# Nanobody mutations against a ferredoxin family protein

The target was a ferredoxin family protein from Candidatus Hydrogenedentes, possibly a single domain of it.

Target sequence: MAKVSAPSRDGLKGTVAAILIDSGRCKGCGLCVESCPRNLIGMSDSLNAGGYHPACLRESAGCTGCAQCAMVCPDVAIEVVRGEAGDQLWK

Starting nanobody, numbered sequentially: QVQLQESGGGLVEAGGSLRLSCLGSGLFGSLLLNGWFRQAPGKEREFVASIWTRGSSTNYADSVKGRFTISRDNAKNTVYLQMSSLKPEDTAVYYCAGMDSFRREVWGQGTQVTVSS

This is the structural model for those sequences.
């Protein structure tokens, strides 16, 4: 299931934006690559367990959290992450 | 693929300062998060500090707040840990870490920091 929020008129509400990609769900359709307005997403050279090249974030510093990629993903593989929970992601 | 290499460890007197560096290679810019961890002899590895690549938001373990500062220089593909007011209990192997968009972790080999009394 896609976890998305619409971008606000103020742009980057919240302090941090990034995407997480469930490589096991991704079947490599490439729609997210085309949808990213900052061109931050590419396809991995490695195969996942399903035999697909999943999408991957090539450059994280430009991500605005706009969620265009998550909204178009037919595999529900993309989560937009906001907030300051960096240590919790490692837990 | 990303590789991380720590440097800057060594012996320092209590109350002193030391700056650790973590040089990233490969697809370093694809990491969404970097951090430092440490492992003292006979103890489990523990979180020290983290920094988000976007926006430079930081988090610290309570034991190091006010004494350690994490930073990142994107032009140099380097993450730093500035340590000050060092104590003997800060003695440990310090590890640089990163996380990519798949939640996969990458780790350096570690650098020894020894704080003498």
């Amino acid at each position: 299931m896609a976890k998305v929020s619409a971008p606000s008129r103020d742009g980057l509400k919240g302090t941090v934006a990034a995407i997480l990609i469930d490589s096991g769900r991704c079947k490599g359709c490439g729609l997210c690559v085309e949808s990213c307005p900052r061109n931050l997403i590419g396809m991995s050279d490695s195969l996942n367990a399903g035999g697909y090249h999943p999408a991957c974030l090539r450059e994280s510093a430009g991500c605005t959290g706009c969620a265009q990629c998550a909204m178009v993903c037919p595999d529900v593989a993309i989560e937009v992450v906001r907030g300051e929970a960096g240590d919790q992601l490692w837990k | 693929q990303v590789q991380l290499q720590e440097s800057g460890g060594g012996l320092v007197e209590a109350g002193g300062s030391l700056r650790l560096s973590c040089l990233g290679s490969g697809l370093f810019g694809s990491l969404l998060l970097n951090g430092w961890f440490r492992q003292a002899p006979g103890k489990e590895r523990e979180f020290v500090a983290s920094i988000w690549t976007r926006g430079s938001s930081t988090n610290y373990a309570d034991s190091v707040k006010g004494r350690f500062t994490i930073s990142r220089d994107n032009a140099k593909n380097t993450v730093y840990l500035q340590m000050s007011s060092l104590k003997p209990e800060d003695t440990a192997v310090y590890y640089c870490a990163g996380m990519d968009s798949f939640r996969r972790e990458v780790w350096g080999q570690g650098t020894q920091v020894t704080v003498s009394s």

All structures and binding effects described here were computed, and none was measured.

## Step 1: G29S, S101N and R103Y

Together, G29S in CDR1 and S101N and R103Y in CDR3 were predicted to diminish binding sharply. Originally, G29 hydrogen-bonded to target S60, S101 bonded to the backbone of target I21 and L57, and R103 rested against target L20. The variant could not be placed reliably, and no single mutation could be blamed.

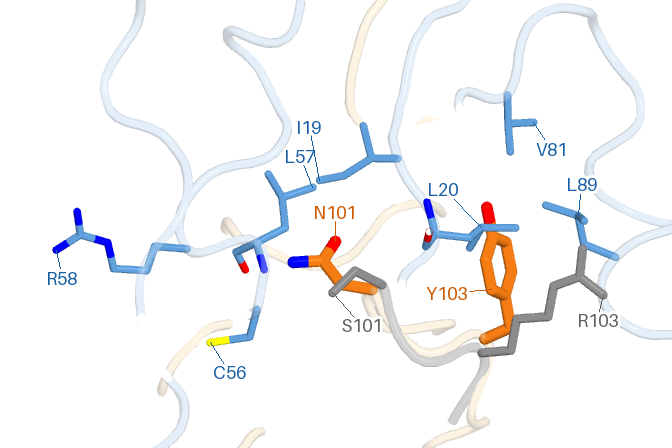
R103Y and S101N overlaid on the earlier pose near target L20 and L57, with old side chains gray, new ones orange and target residues blue. Only one of the repeated predictions is pictured each time, with dashes for its possible hydrogen bonds; the text goes by what most predictions agree on, which may be fewer bonds.

## Step 2: L33E

L33E in CDR1 left predicted binding essentially unchanged. Leucine had touched target G86, L89 and W90; glutamate kept W90, reached Q88 and hydrogen-bonded to the L89 backbone. Polar gains may have offset lost hydrophobic contact. The starting design remained the current lead.

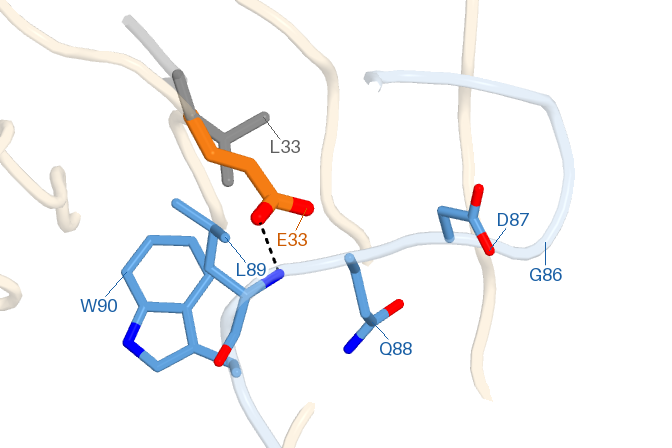
L33E beside target Q88, L89 and W90.

## Step 3: L32V

L32V in CDR1 was predicted to boost binding greatly and became the current lead. Both side chains lay against target A18, so the direct contact did not explain the gain. Elsewhere, binder S30 and T53 engaged target S60, and binder R54 reached target A17. The shorter hydrophobic residue perhaps let both loops settle closer.

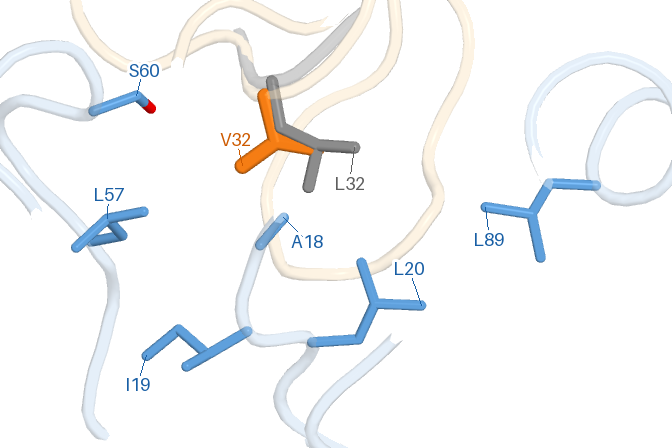
L32V with target A18, I19 and L20.

## Step 4: V32S, A97W and S101I

A steep fall in predicted binding followed V32S, combined with A97W and S101I in CDR3. The replaced residues had met target A18, W90 and I21/L57, respectively. No dependable pose emerged, leaving lost hydrophobicity and added bulk as inseparable possible causes.

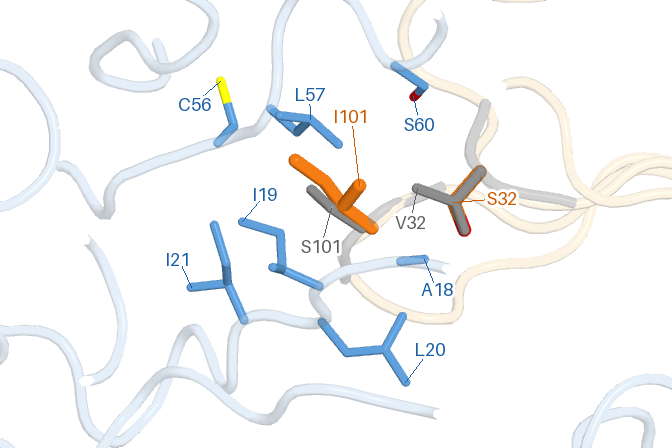
S101I and V32S overlaid on the earlier pose near target A18, I21 and L57.

## Step 5: L33R, S57P and S101T

L33R, S57P in CDR2 and S101T were jointly predicted to diminish binding. R33 added target L89 to its W90 contact, P57 reached target V16, and T101 exchanged a hydrogen bond to target L57 for one to I19. However, binder S30 lost target R58 and S60, and framework F47 lost target D87, which may have outweighed those gains.

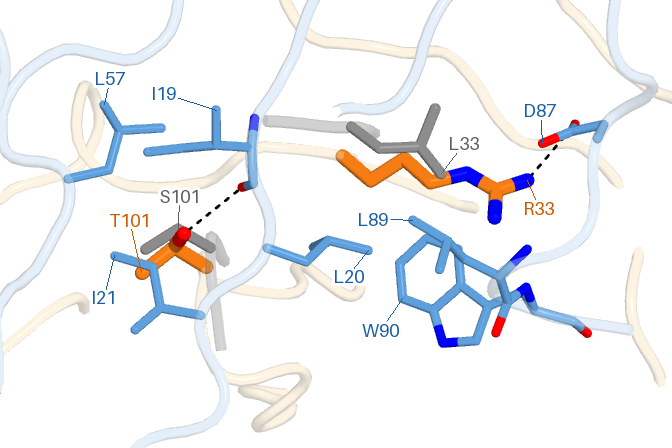
S101T and L33R with target I19, I21, L57, L89 and W90.

## Step 6: S30D, S50T and M99I

The combination of S30D (CDR1), S50T (CDR2) and M99I (CDR3) was predicted to diminish binding severely. S30 had engaged target R58 and S60, S50 had grazed target G86, D87 and W90, and M99 had lain against target L89 and W90. The variant's placement was too uncertain to show what replaced these contacts.

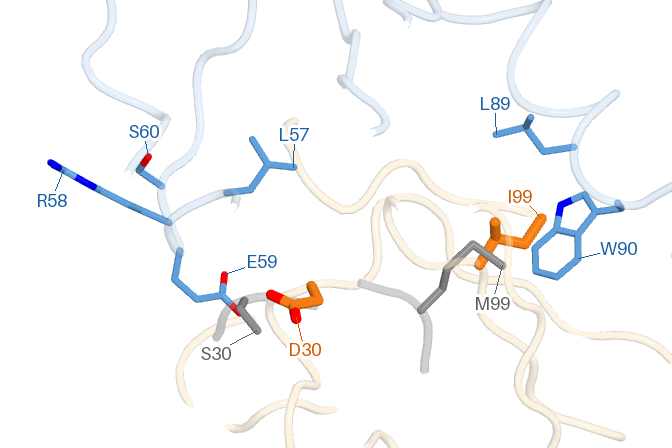
M99I and S30D near target R58, S60, L89 and W90.

## Step 7: R54H

With R54H in CDR2, predicted binding diminished. Arginine had hydrogen-bonded to the backbone of target V16, C63 and T64, whereas histidine engaged only A61. The shorter ring apparently could not reproduce the network of a long, flexible hydrogen-bond donor.

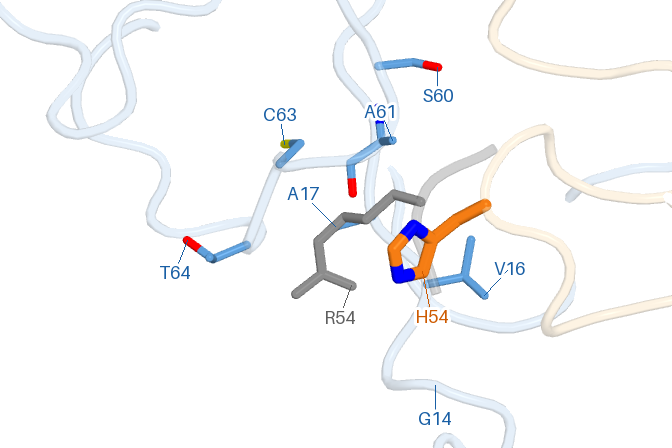
R54H among target V16, A61, C63 and T64.

## Step 8: G98L

G98L in CDR3 was predicted to diminish binding drastically. Glycine had only brushed target W90, and the leucine variant had no credible pose. A side chain here may crowd the interface or distort the loop's base.

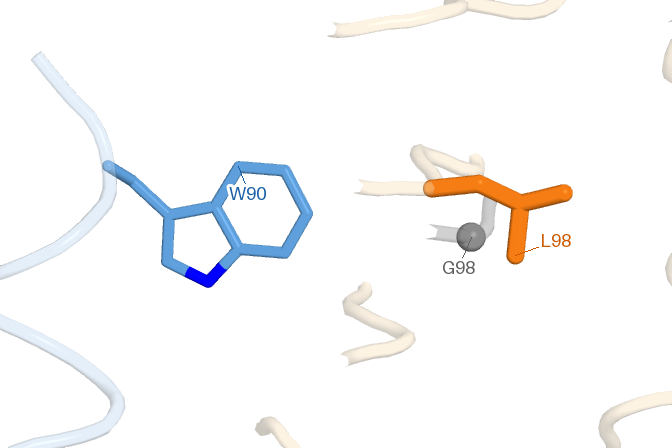
G98L next to target W90.

## Step 9: G55N

G55N in CDR2 was predicted to boost binding and joined L32V in the current lead. Glycine had made no lasting target contact. Asparagine hydrogen-bonded to the backbone of target V16 and touched A17, while binder R54 gained target G65. The small amide seemed well suited to this accessible backbone.

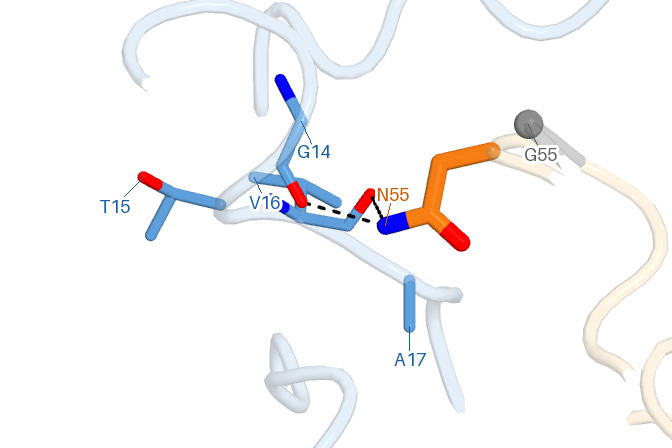
G55N alongside target T15, V16 and A17.

## Step 10: R103Y

On its own, R103Y was predicted to diminish binding markedly. Arginine had contacted target L20 and hydrogen-bonded to the L89 backbone, an arrangement that a rigid ring might not match. As in step 1, the complex could not be modelled with confidence.

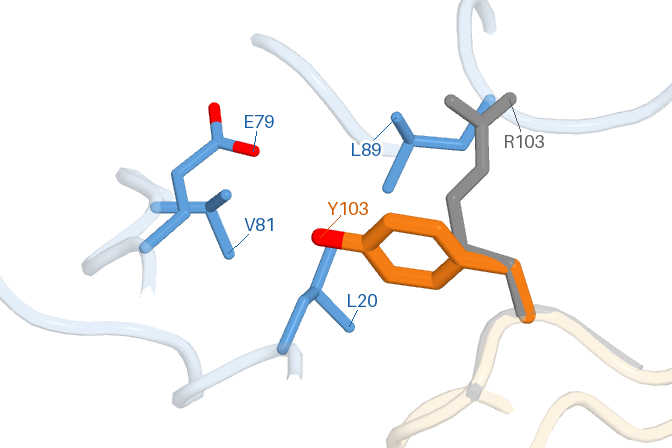
R103Y overlaid on the earlier pose near target L20 and L89.

## Step 11: R54H

Repeated in the current lead, R54H was predicted to diminish binding, this time heavily. Histidine kept the bonds to target V16 and C63 but lost the T64 bond and G65 contact; binder S30 also lost its bond to target S60. Again, histidine supplied only part of arginine's network.

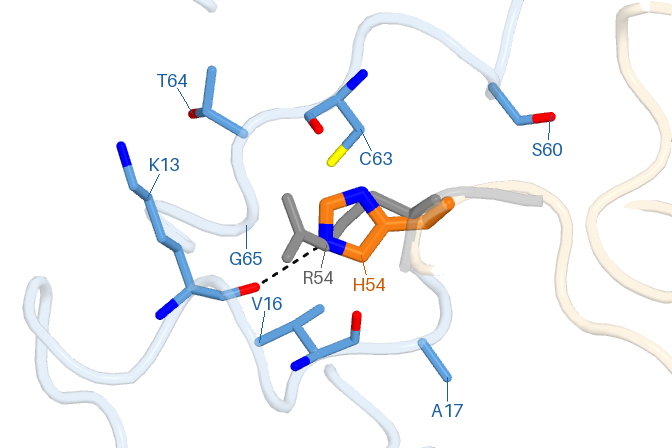
R54H with target V16, C63, T64 and G65.

## Step 12: R54Y

A large drop in predicted binding came with R54Y. Tyrosine retained most nonpolar contacts and the bond to target T64, but not the bonds to V16 and C63. Binder S30 lost target R58, and binder N55 lost target A17. Filling the site was apparently insufficient without arginine's hydrogen bonding.

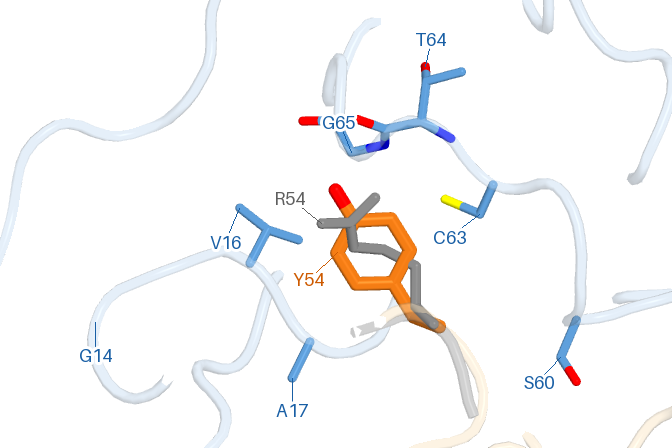
R54Y with target V16, A17, C63 and T64.

## Step 13: G29L, S30Y and N55Y

G29L, S30Y and N55Y together were predicted to diminish binding substantially. Hydrogen bonding to target S60 was reduced at binder position 29 and lost at 30, while Y55 bonded to the backbone of target K13 instead of V16. The larger residues may have strained both loops, though their individual effects were unresolved.

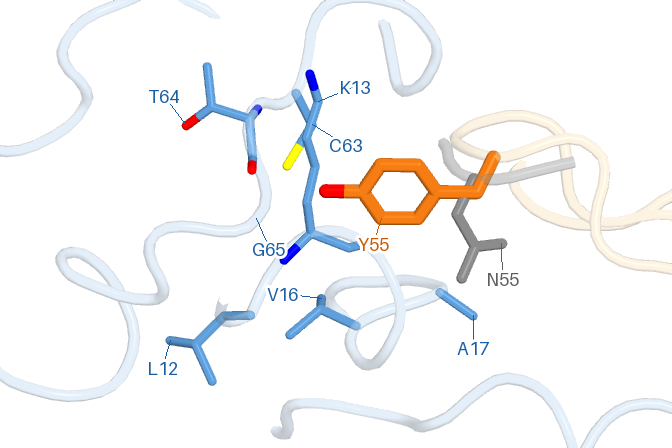
N55Y near target K13, V16 and A17.

## Step 14: S30D

Tested alone, S30D was predicted to diminish binding sharply, and so could have accounted for step 6. Serine had touched target R58 and bonded to S60; the aspartate variant yielded no trustworthy pose. Repulsion from nearby target E59 was one possible cause, despite the positive charge of R58.

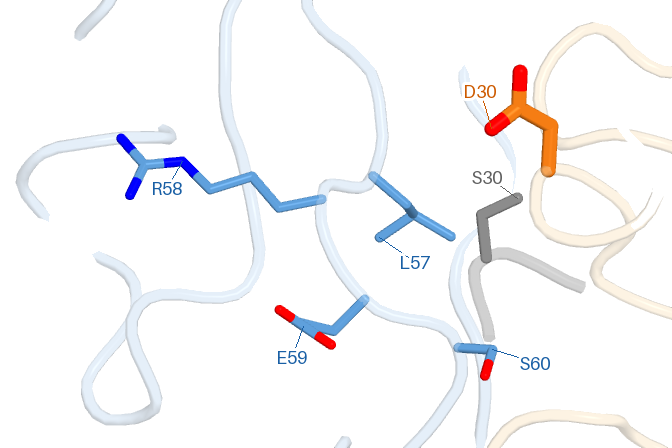
S30D beside target R58, E59 and S60.

## Step 15: S30R, S57V and F102Y

S30R, S57V and F102Y (CDR3) were together predicted to boost binding, and all entered the current lead. R30 preserved the contacts with target R58 and S60. V57 lay against target L12, K13 and G83, where serine had only skimmed G83. Y102 kept phenylalanine's contacts and added a hydrogen bond to the backbone of target A55, although binder S101 lost its bond to target L57. No mutation could be credited individually.

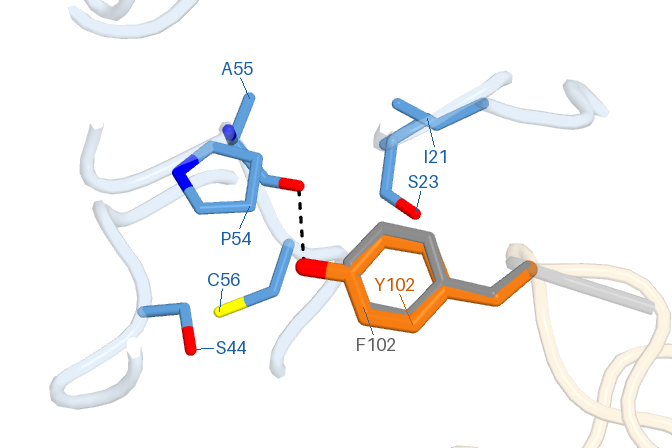
F102Y with target I21, S23, A55 and C56.

## Step 16: L31I

L31I in CDR1 made no appreciable difference to predicted binding and was not retained. Both residues bonded to target S60 through their backbone, which probably explained the tolerance, though binder R30 lost its own bond to S60.

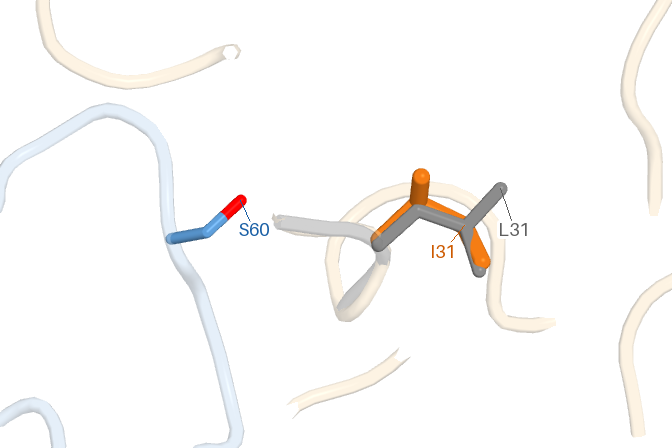
L31I next to target S60.

## Step 17: D100Q

D100Q in CDR3 was predicted to diminish binding greatly. Aspartate had scarcely reached target L20, and glutamine made no persistent contact. Yet the pose shifted, and binder L33, W52 and R54 lost target G86, A85 and G65, respectively. Aspartate may have supported the loop's shape.

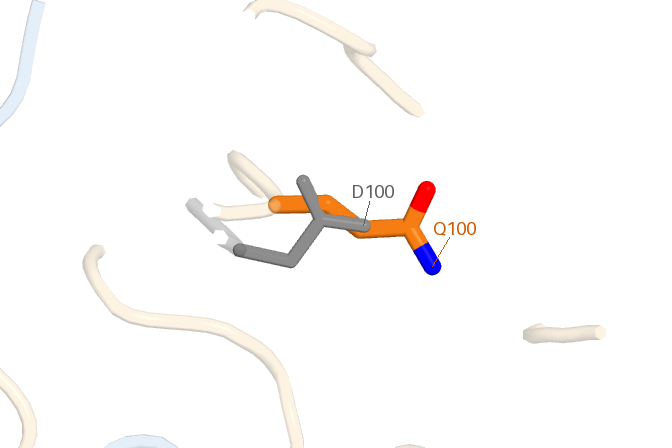
D100Q, with no target residue close enough to be drawn.

## The best design and the target's preferences

The step 15 design, carrying S30R, L32V, G55N, S57V and F102Y, was best overall. It had a confidently modelled interface and was predicted to boost binding greatly over the start.

Final sequence: QVQLQESGGGLVEAGGSLRLSCLGSGLFGRLVLNGWFRQAPGKEREFVASIWTRNSVTNYADSVKGRFTISRDNAKNTVYLQMSSLKPEDTAVYYCAGMDSYRREVWGQGTQVTVSS

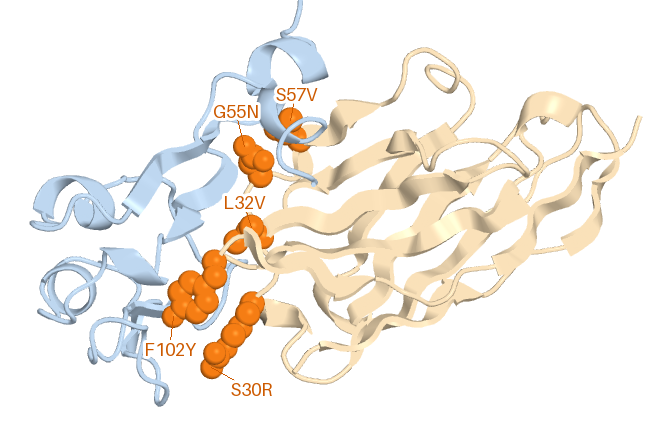
The whole final complex, with the target pale blue, the binder pale orange and side chains differing from the start as orange spheres.

The predictions favored a binder that hydrogen-bonded to the target's backbone: arginine at binder position 54 for target V16, C63 and T64, asparagine at 55 for V16, and arginine at 103 for L89. The backbone of binder residues 29–31 held target S60, and that of S101 held target I21.

Hydrophobic contacts completed the modelled interface. Compact valine at binder position 32 suited target A18, binder W52 lay between target A18 and the V81–L89 stretch, and binder L33, F37, A97 and M99 surrounded target W90. R30, V57 and Y102 were favored as a set, while binder positions 31 and 33 tolerated isoleucine and glutamate, respectively.

The predictions argued against aspartate at binder position 30, histidine or tyrosine at 54, and tyrosine at 103. They also favored keeping G98 and D100, despite how little either touched the target.